# Fitting a nanobody to an EthD domain-containing protein

A binder that covers exposed nonpolar side chains must also accommodate the charges beside them, since burying a charge without a partner is costly. A largely helical site on an EthD domain-containing protein from Dothideomycetes poses this problem, with isoleucine and leucine lying among glutamate and lysine. All structures and binding outcomes here are predicted, not measured.

Target: MSAKPYLKISLFIKKLPQISAEQFRAHWKGQHVDIAKANKTFMKNVRKYNQVHILPELKELARAFGQPTIDADGVAEVWVDNLDAWKEIASDEEFITKILPDEKLFLQHPIAIMLSQDHLVISEKD

Starting nanobody: QVQLVESGGGLVQPGRSLRLSCAASGYTYNPYGMAWYRQAPGKQRELVASILNFGKTKYADSVKGRFTISRDNGKNTVYLQMNSLKPEDTAVYYCNVDFDDYWGQGTQVTVSS

This is the structural model for those sequences.
């Protein structure tokens, strides 16, 4: 019961225009995850990591609602204990030399960031 | 188009100071890291100092305590304050962004009596 709320980092990513949505998803799920898991600083500090895939067909369905939609192809969600834990990841030399070059293969930059804290109101229902 | 322009080099006597600066242009975002390298005649280019996100710094053993790296993210500019200069600090100094393979012309530092 006494679990402390994590700091949630949301990175809103957009694929390079020259690659297909399928190439983006495959690279992001595959090679990019392998590179991230190989980074010791990342693995030391991350409590949970989730990928939100904003599929092209779902983008089209969302437009039918007539509301503004988020301009992104995905959201990387990372939970850490606090801001210092995230700063350690973001100031890691191997992040710059290994993760960042891989991001440049398939993502547009700059990447938009949101800092937040989850507040679960309704847990999973059947 | 990315450009790196180093400046602030010159001829100085041992024990004096110089401040190098490097302006990086053509980037659509703040670089994650910036660094200074140097190359003396007949030698390989070597890392002198680096500064990463949130001000995390690293220095070559030969310059620790004498050189200070800093950056101004608002201008994508990195500086190297070089104090207590020695003849062995004589080199062309190059700045670098994100440990990339792109290099500017550099700035000459000569420390001589």

Numbering is sequential along each chain, without an antibody scheme. Each candidate changes the working design, the best binder so far, and is compared with it.

## K56R/K58Y/F99V

Following K56R/K58Y/F99V, predicted binding is greatly reduced. In the binder's CDR2, K56 grazes target S91 and K58 forms a salt bridge with target E93. In CDR3, F99 rests against target E93, I96 and T97. The candidate gives up a charge pair and an aromatic ring together, and no reliable complex emerges to apportion the loss.

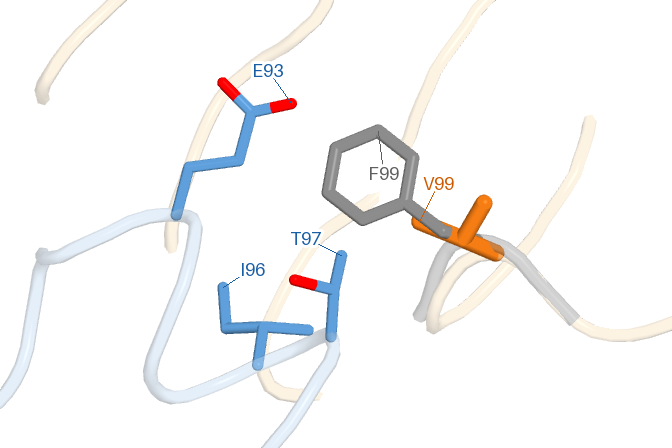
F99V near target E93, I96 and T97, with the variant laid onto the earlier pose (old side chain gray, new orange, target residues blue). Each close-up shows one of several predicted models, with close polar atoms joined by dashes; the text counts only contacts that most of the models share.

## K56R

For K56R alone, predicted binding moves downward. Arginine keeps the positive charge but spreads it over a broader group. The lysine's faint contact with target S91 does not explain the loss, and the candidate's placement is uncertain.

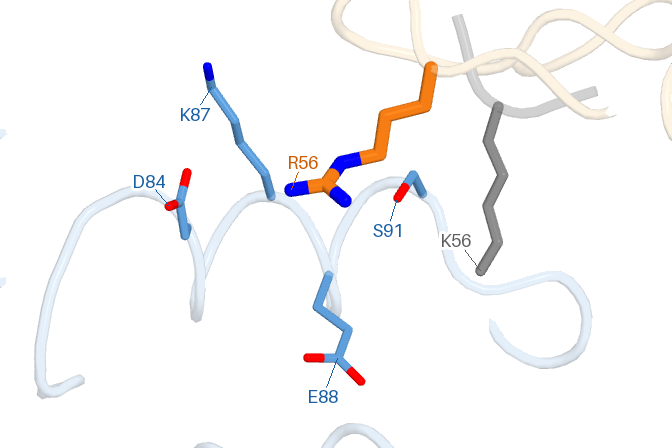
K56R with target D84, K87, E88 and S91.

## G33R/K58Y/D100T

G33R/K58Y/D100T seems unfavorable to predicted binding. Binder G33, in CDR1, only brushes target I96, and binder D100, in CDR3, has no steady partner. Losing the salt bridge from K58 to target E93 may contribute, but without a dependable complex the changes cannot be separated.

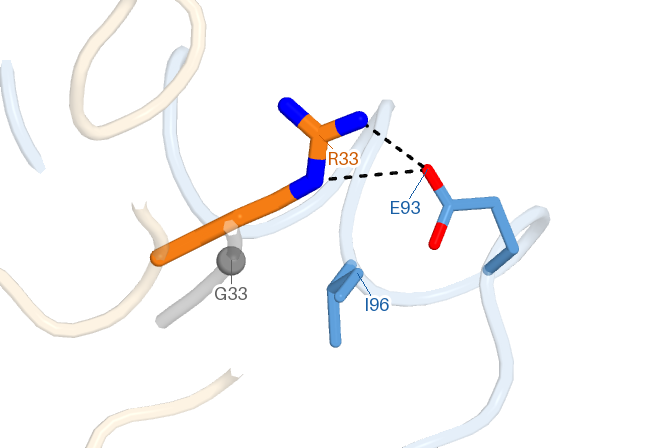
G33R with target E93 and I96.

## G33R

Of the working design and the G33R candidate, the better predicted binder is the working design, by far. A long cation replaces a residue with no side chain, beside target I96. The binding arrangement becomes uncertain, perhaps because the existing neighbors leave too little room.

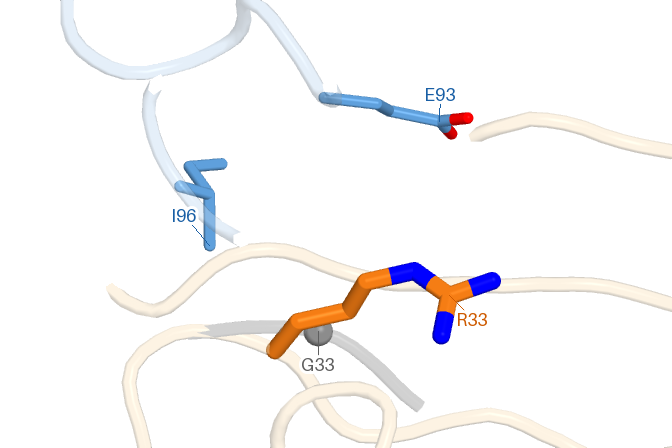
G33R alone, with target E93 and I96.

## L52M/K56Q/D98G

If the binder takes on L52M/K56Q/D98G, its modelled engagement is severely impaired. Binder L52 (CDR2) lies against target E93 and I96, and D98 (CDR3) against target L100. Methionine and glycine add flexibility at these contacts, while Q56 removes a charge near target S91. Any of these could underlie the failure to settle on the target.

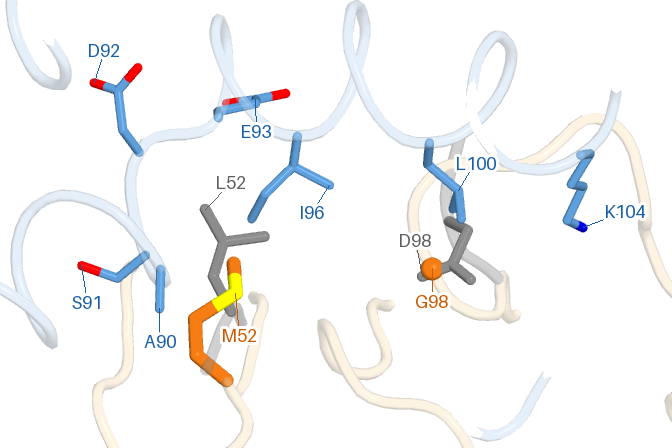
L52M and D98G with target A90, S91, D92, E93, I96, L100 and K104.

## Y32E/N53Q/D98N

Following Y32E/N53Q/D98N, predicted binding is reduced. Binder Y32, in CDR1, covers target F95, I96 and L100, a nonpolar patch that probably suits glutamate poorly. The candidate also lengthens N53 (CDR2), which hydrogen bonds to the backbone of target A90, and neutralizes D98. Its own contacts cannot be assigned.

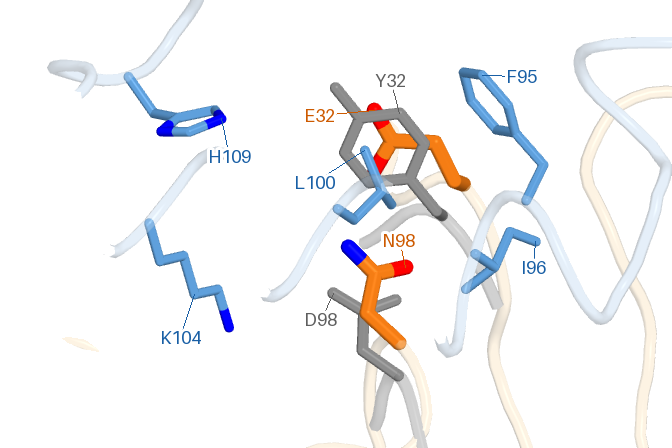
Y32E and D98N with target F95, I96, L100, K104 and H109.

## Y32P

With Y32P, predicted binding moves upward. Proline keeps contact with target I96 and L100 but gives up F95, while binder Y29 (CDR1) shifts its packing from target P110 to K104. Proline restricts the backbone, so it may hold CDR1 in a suitable shape while still offering a nonpolar surface. This candidate becomes the working design.

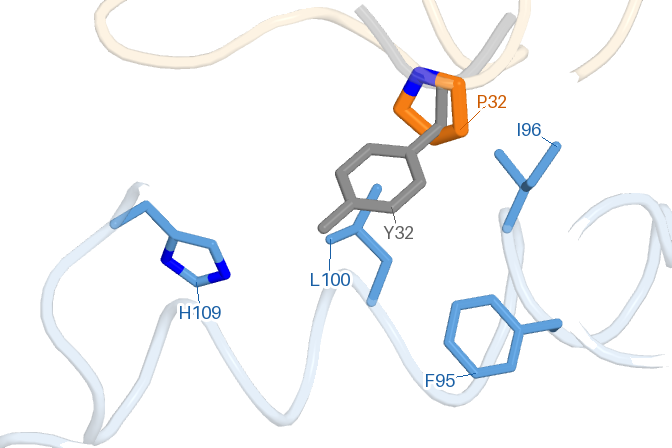
Y32P with target F95, I96, L100 and H109.

## F99V

Placed in the new working design, F99V seems strongly unfavorable to predicted binding. No trustworthy complex forms. Valine is much shorter than phenylalanine and, on its own, plausibly leaves the surface over target E93, I96 and T97 uncovered.

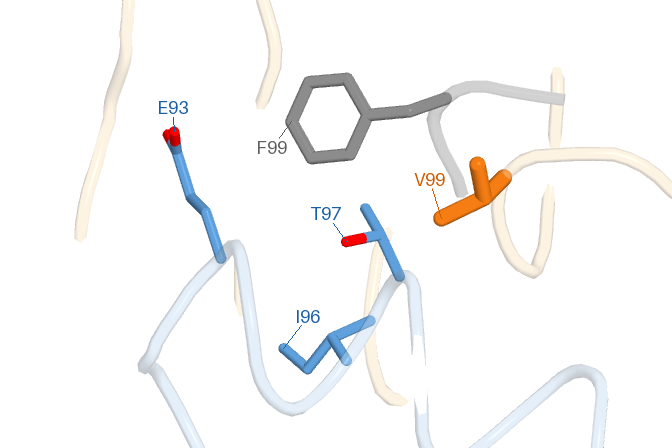
F99V with target E93, I96 and T97.

## N53L/K56Q/F99Y

Between the working design and N53L/K56Q/F99Y, the prediction heavily favors the working design. Leucine cannot make the side-chain hydrogen bond that an asparagine offers the backbone of target A90. Q56 replaces a lysine now resting on target S91, and Y99 adds a hydroxyl to the ring covering target I96. With the placement unresolved, no single cause stands out.

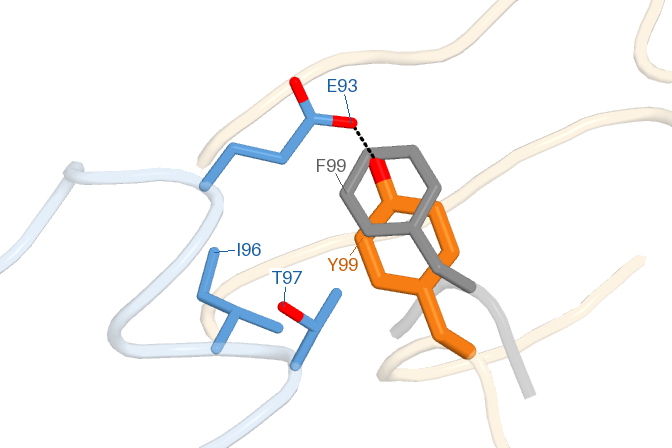
F99Y with target E93, I96 and T97.

## P32K/D98S/F99W

If the binder takes on P32K/D98S/F99W, its engagement is expected to be badly impaired, and no clear complex appears. K32 puts a charge where proline meets target I96 and L100. S98 forfeits the salt bridge that D98 now makes with target K104, and tryptophan may be too bulky for the space F99 fills.

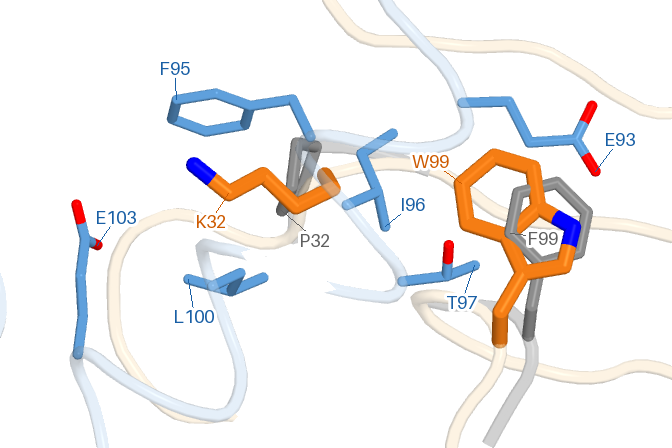
F99W and P32K with target E93, F95, I96, T97, L100 and E103, the variant laid onto the earlier pose.

## N53S/K56T/D98N

Following N53S/K56T/D98N, predicted binding falls steeply. The shorter side chains may not reach target A90 and S91, and asparagine keeps aspartate's shape without the charge that pairs with target K104. The candidate's position is too uncertain to test these explanations.

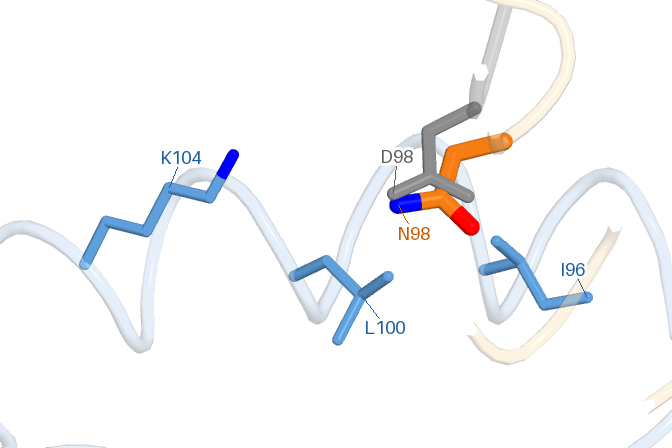
D98N with target I96, L100 and K104.

## G33R with P32 in place

For G33R on this working design, predicted binding again moves sharply downward, without a credible complex. Proline next door evidently does not suffice to accommodate arginine beside target I96.

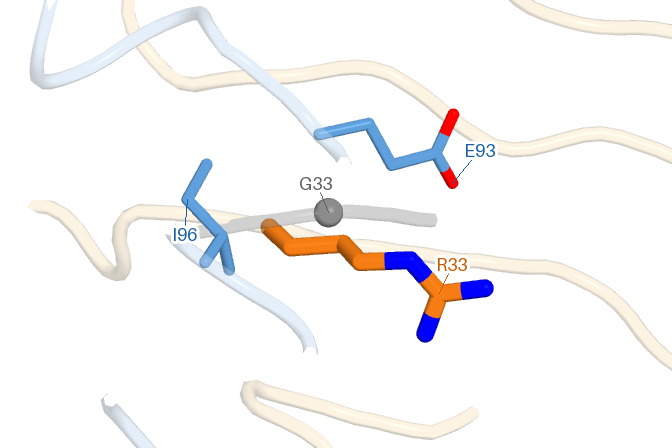
G33R with target E93 and I96.

## K56R with P32 in place

K56R seems unfavorable to predicted binding here too. Arginine keeps the lysine's contact with target S91 and adds a hydrogen bond to that residue's backbone. These contacts do not explain the decline, a reminder that an extra hydrogen bond need not improve a design.

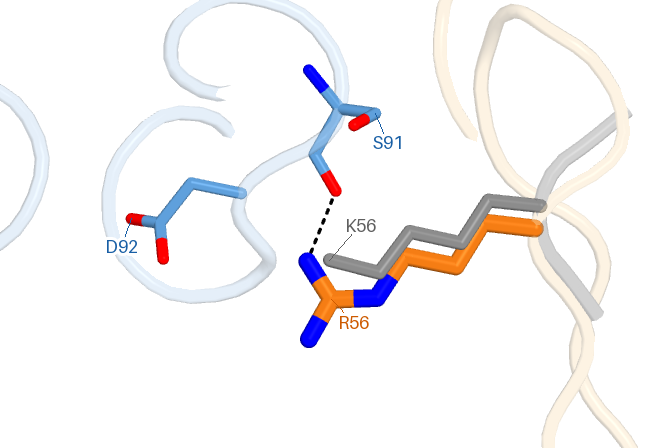
K56R with target S91 and D92.

## G33R/K58Y/F99V

Of the working design and the G33R/K58Y/F99V candidate, the better predicted binder is the candidate, by a wide margin. It becomes the working design.

Binder R33 forms a salt bridge with target E93 and lies along I96 and T97, the three residues F99 covered. V99 now meets target T97, L100 and P101. Y58 gives up the lysine's salt bridge but rests against target E93 and hydrogen bonds to the backbone at S91 and E93.

Elsewhere, binder S50 gains a hydrogen bond to target E93, D98 packs against K104, and Y29 returns from K104 to P110. Binder P32 loses contact with target I96, and N53 with S91.

G33R and F99V each fare badly alone, so the changes appear to cooperate. Valine probably makes room for arginine, which fills the vacated space and replaces K58 as the countercharge to E93. The contribution of K58Y is not isolated.

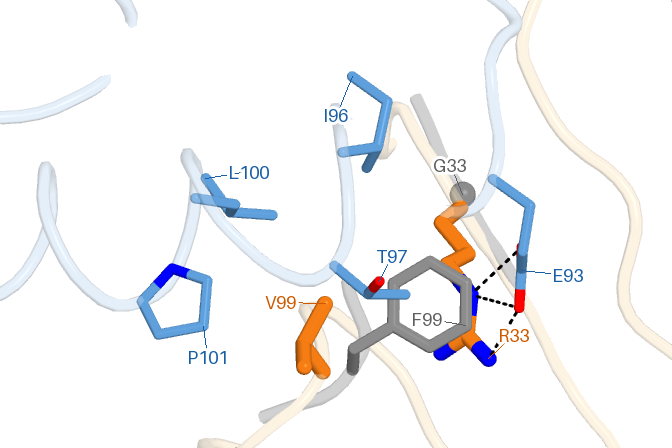
F99V and G33R with target E93, I96, T97, L100 and P101, the old binder laid onto the new pose.

## P32K/F54D/D98F

If the binder takes on P32K/F54D/D98F, its predicted engagement is greatly impaired. Binder P32 now only skims target L100, though it may still shape CDR1. D54 removes a CDR2 ring lying against target K87, and F98 cannot form a salt bridge with target K104. No dependable complex shows which loss matters most.

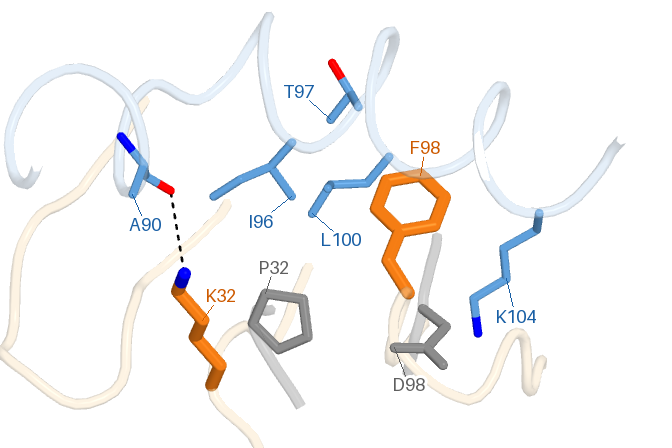
D98F and P32K with target A90, I96, T97, L100 and K104.

## Y29Q/S50T/Y58F

Following Y29Q/S50T/Y58F, predicted binding is much reduced and the placement becomes uncertain. Q29 removes the ring against target P110, T50 adds a methyl beside the hydroxyl that bonds to target E93, and F58 lacks tyrosine's hydrogen-bonding hydroxyl. Each is a plausible cost, so the working design is retained.

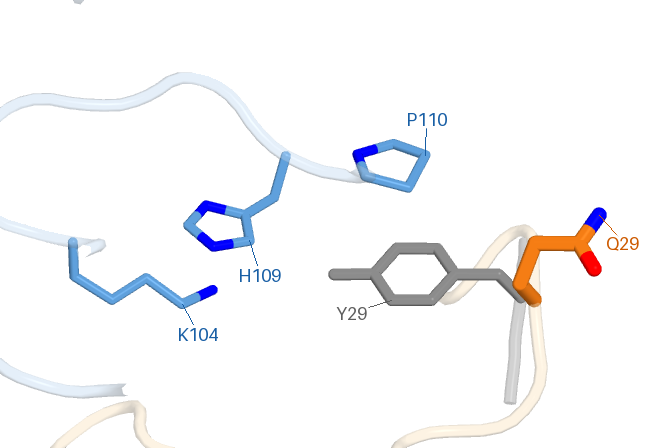
Y29Q with target K104, H109 and P110, the variant laid onto the earlier pose.

## What this target asks of a binder

The best design carries Y32P/G33R/K58Y/F99V. It is predicted to bind far better than the starting nanobody, with a confidently modelled interface.

Final sequence: QVQLVESGGGLVQPGRSLRLSCAASGYTYNPPRMAWYRQAPGKQRELVASILNFGKTYYADSVKGRFTISRDNGKNTVYLQMNSLKPEDTAVYYCNVDVDDYWGQGTQVTVSS

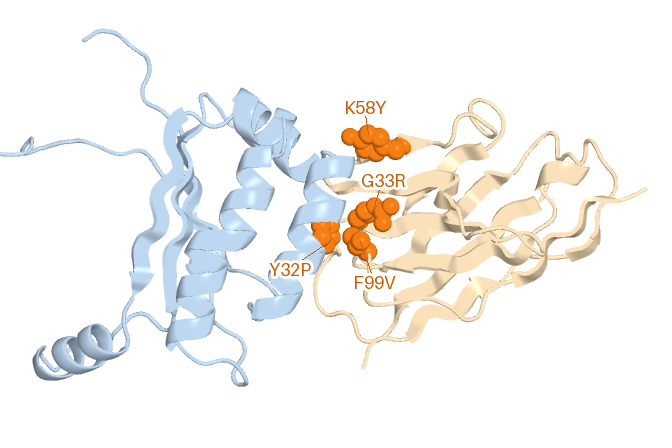
The final complex, with the target pale blue, the binder pale orange and the side chains that differ from the start as orange spheres.

The predictions favor surrounding target E93 with a cation and hydroxyl groups, supplied by binder R33, S50 and Y58. The neighboring target stretch of I96, T97, L100 and P101 takes nonpolar contact from binder L52, the stem of R33 and a compact V99. Proline is favored at binder position 32, possibly for its backbone shape.

Around this center, the final model pairs binder D98 and D101 with target K104. It places binder rings Y29 and F54 against target P110 and K87, and binder N53 against the backbone of target A90. These roles are less certain, since none is tested by a single change.

The predictions discourage arginine at binder position 56, and either G33R or F99V alone. Combinations that put a charge at position 32 or remove the one at 98 also fare poorly. Above all, they favor choosing neighboring side chains together, so that the nonpolar surface stays covered and the charges beside it keep their partners.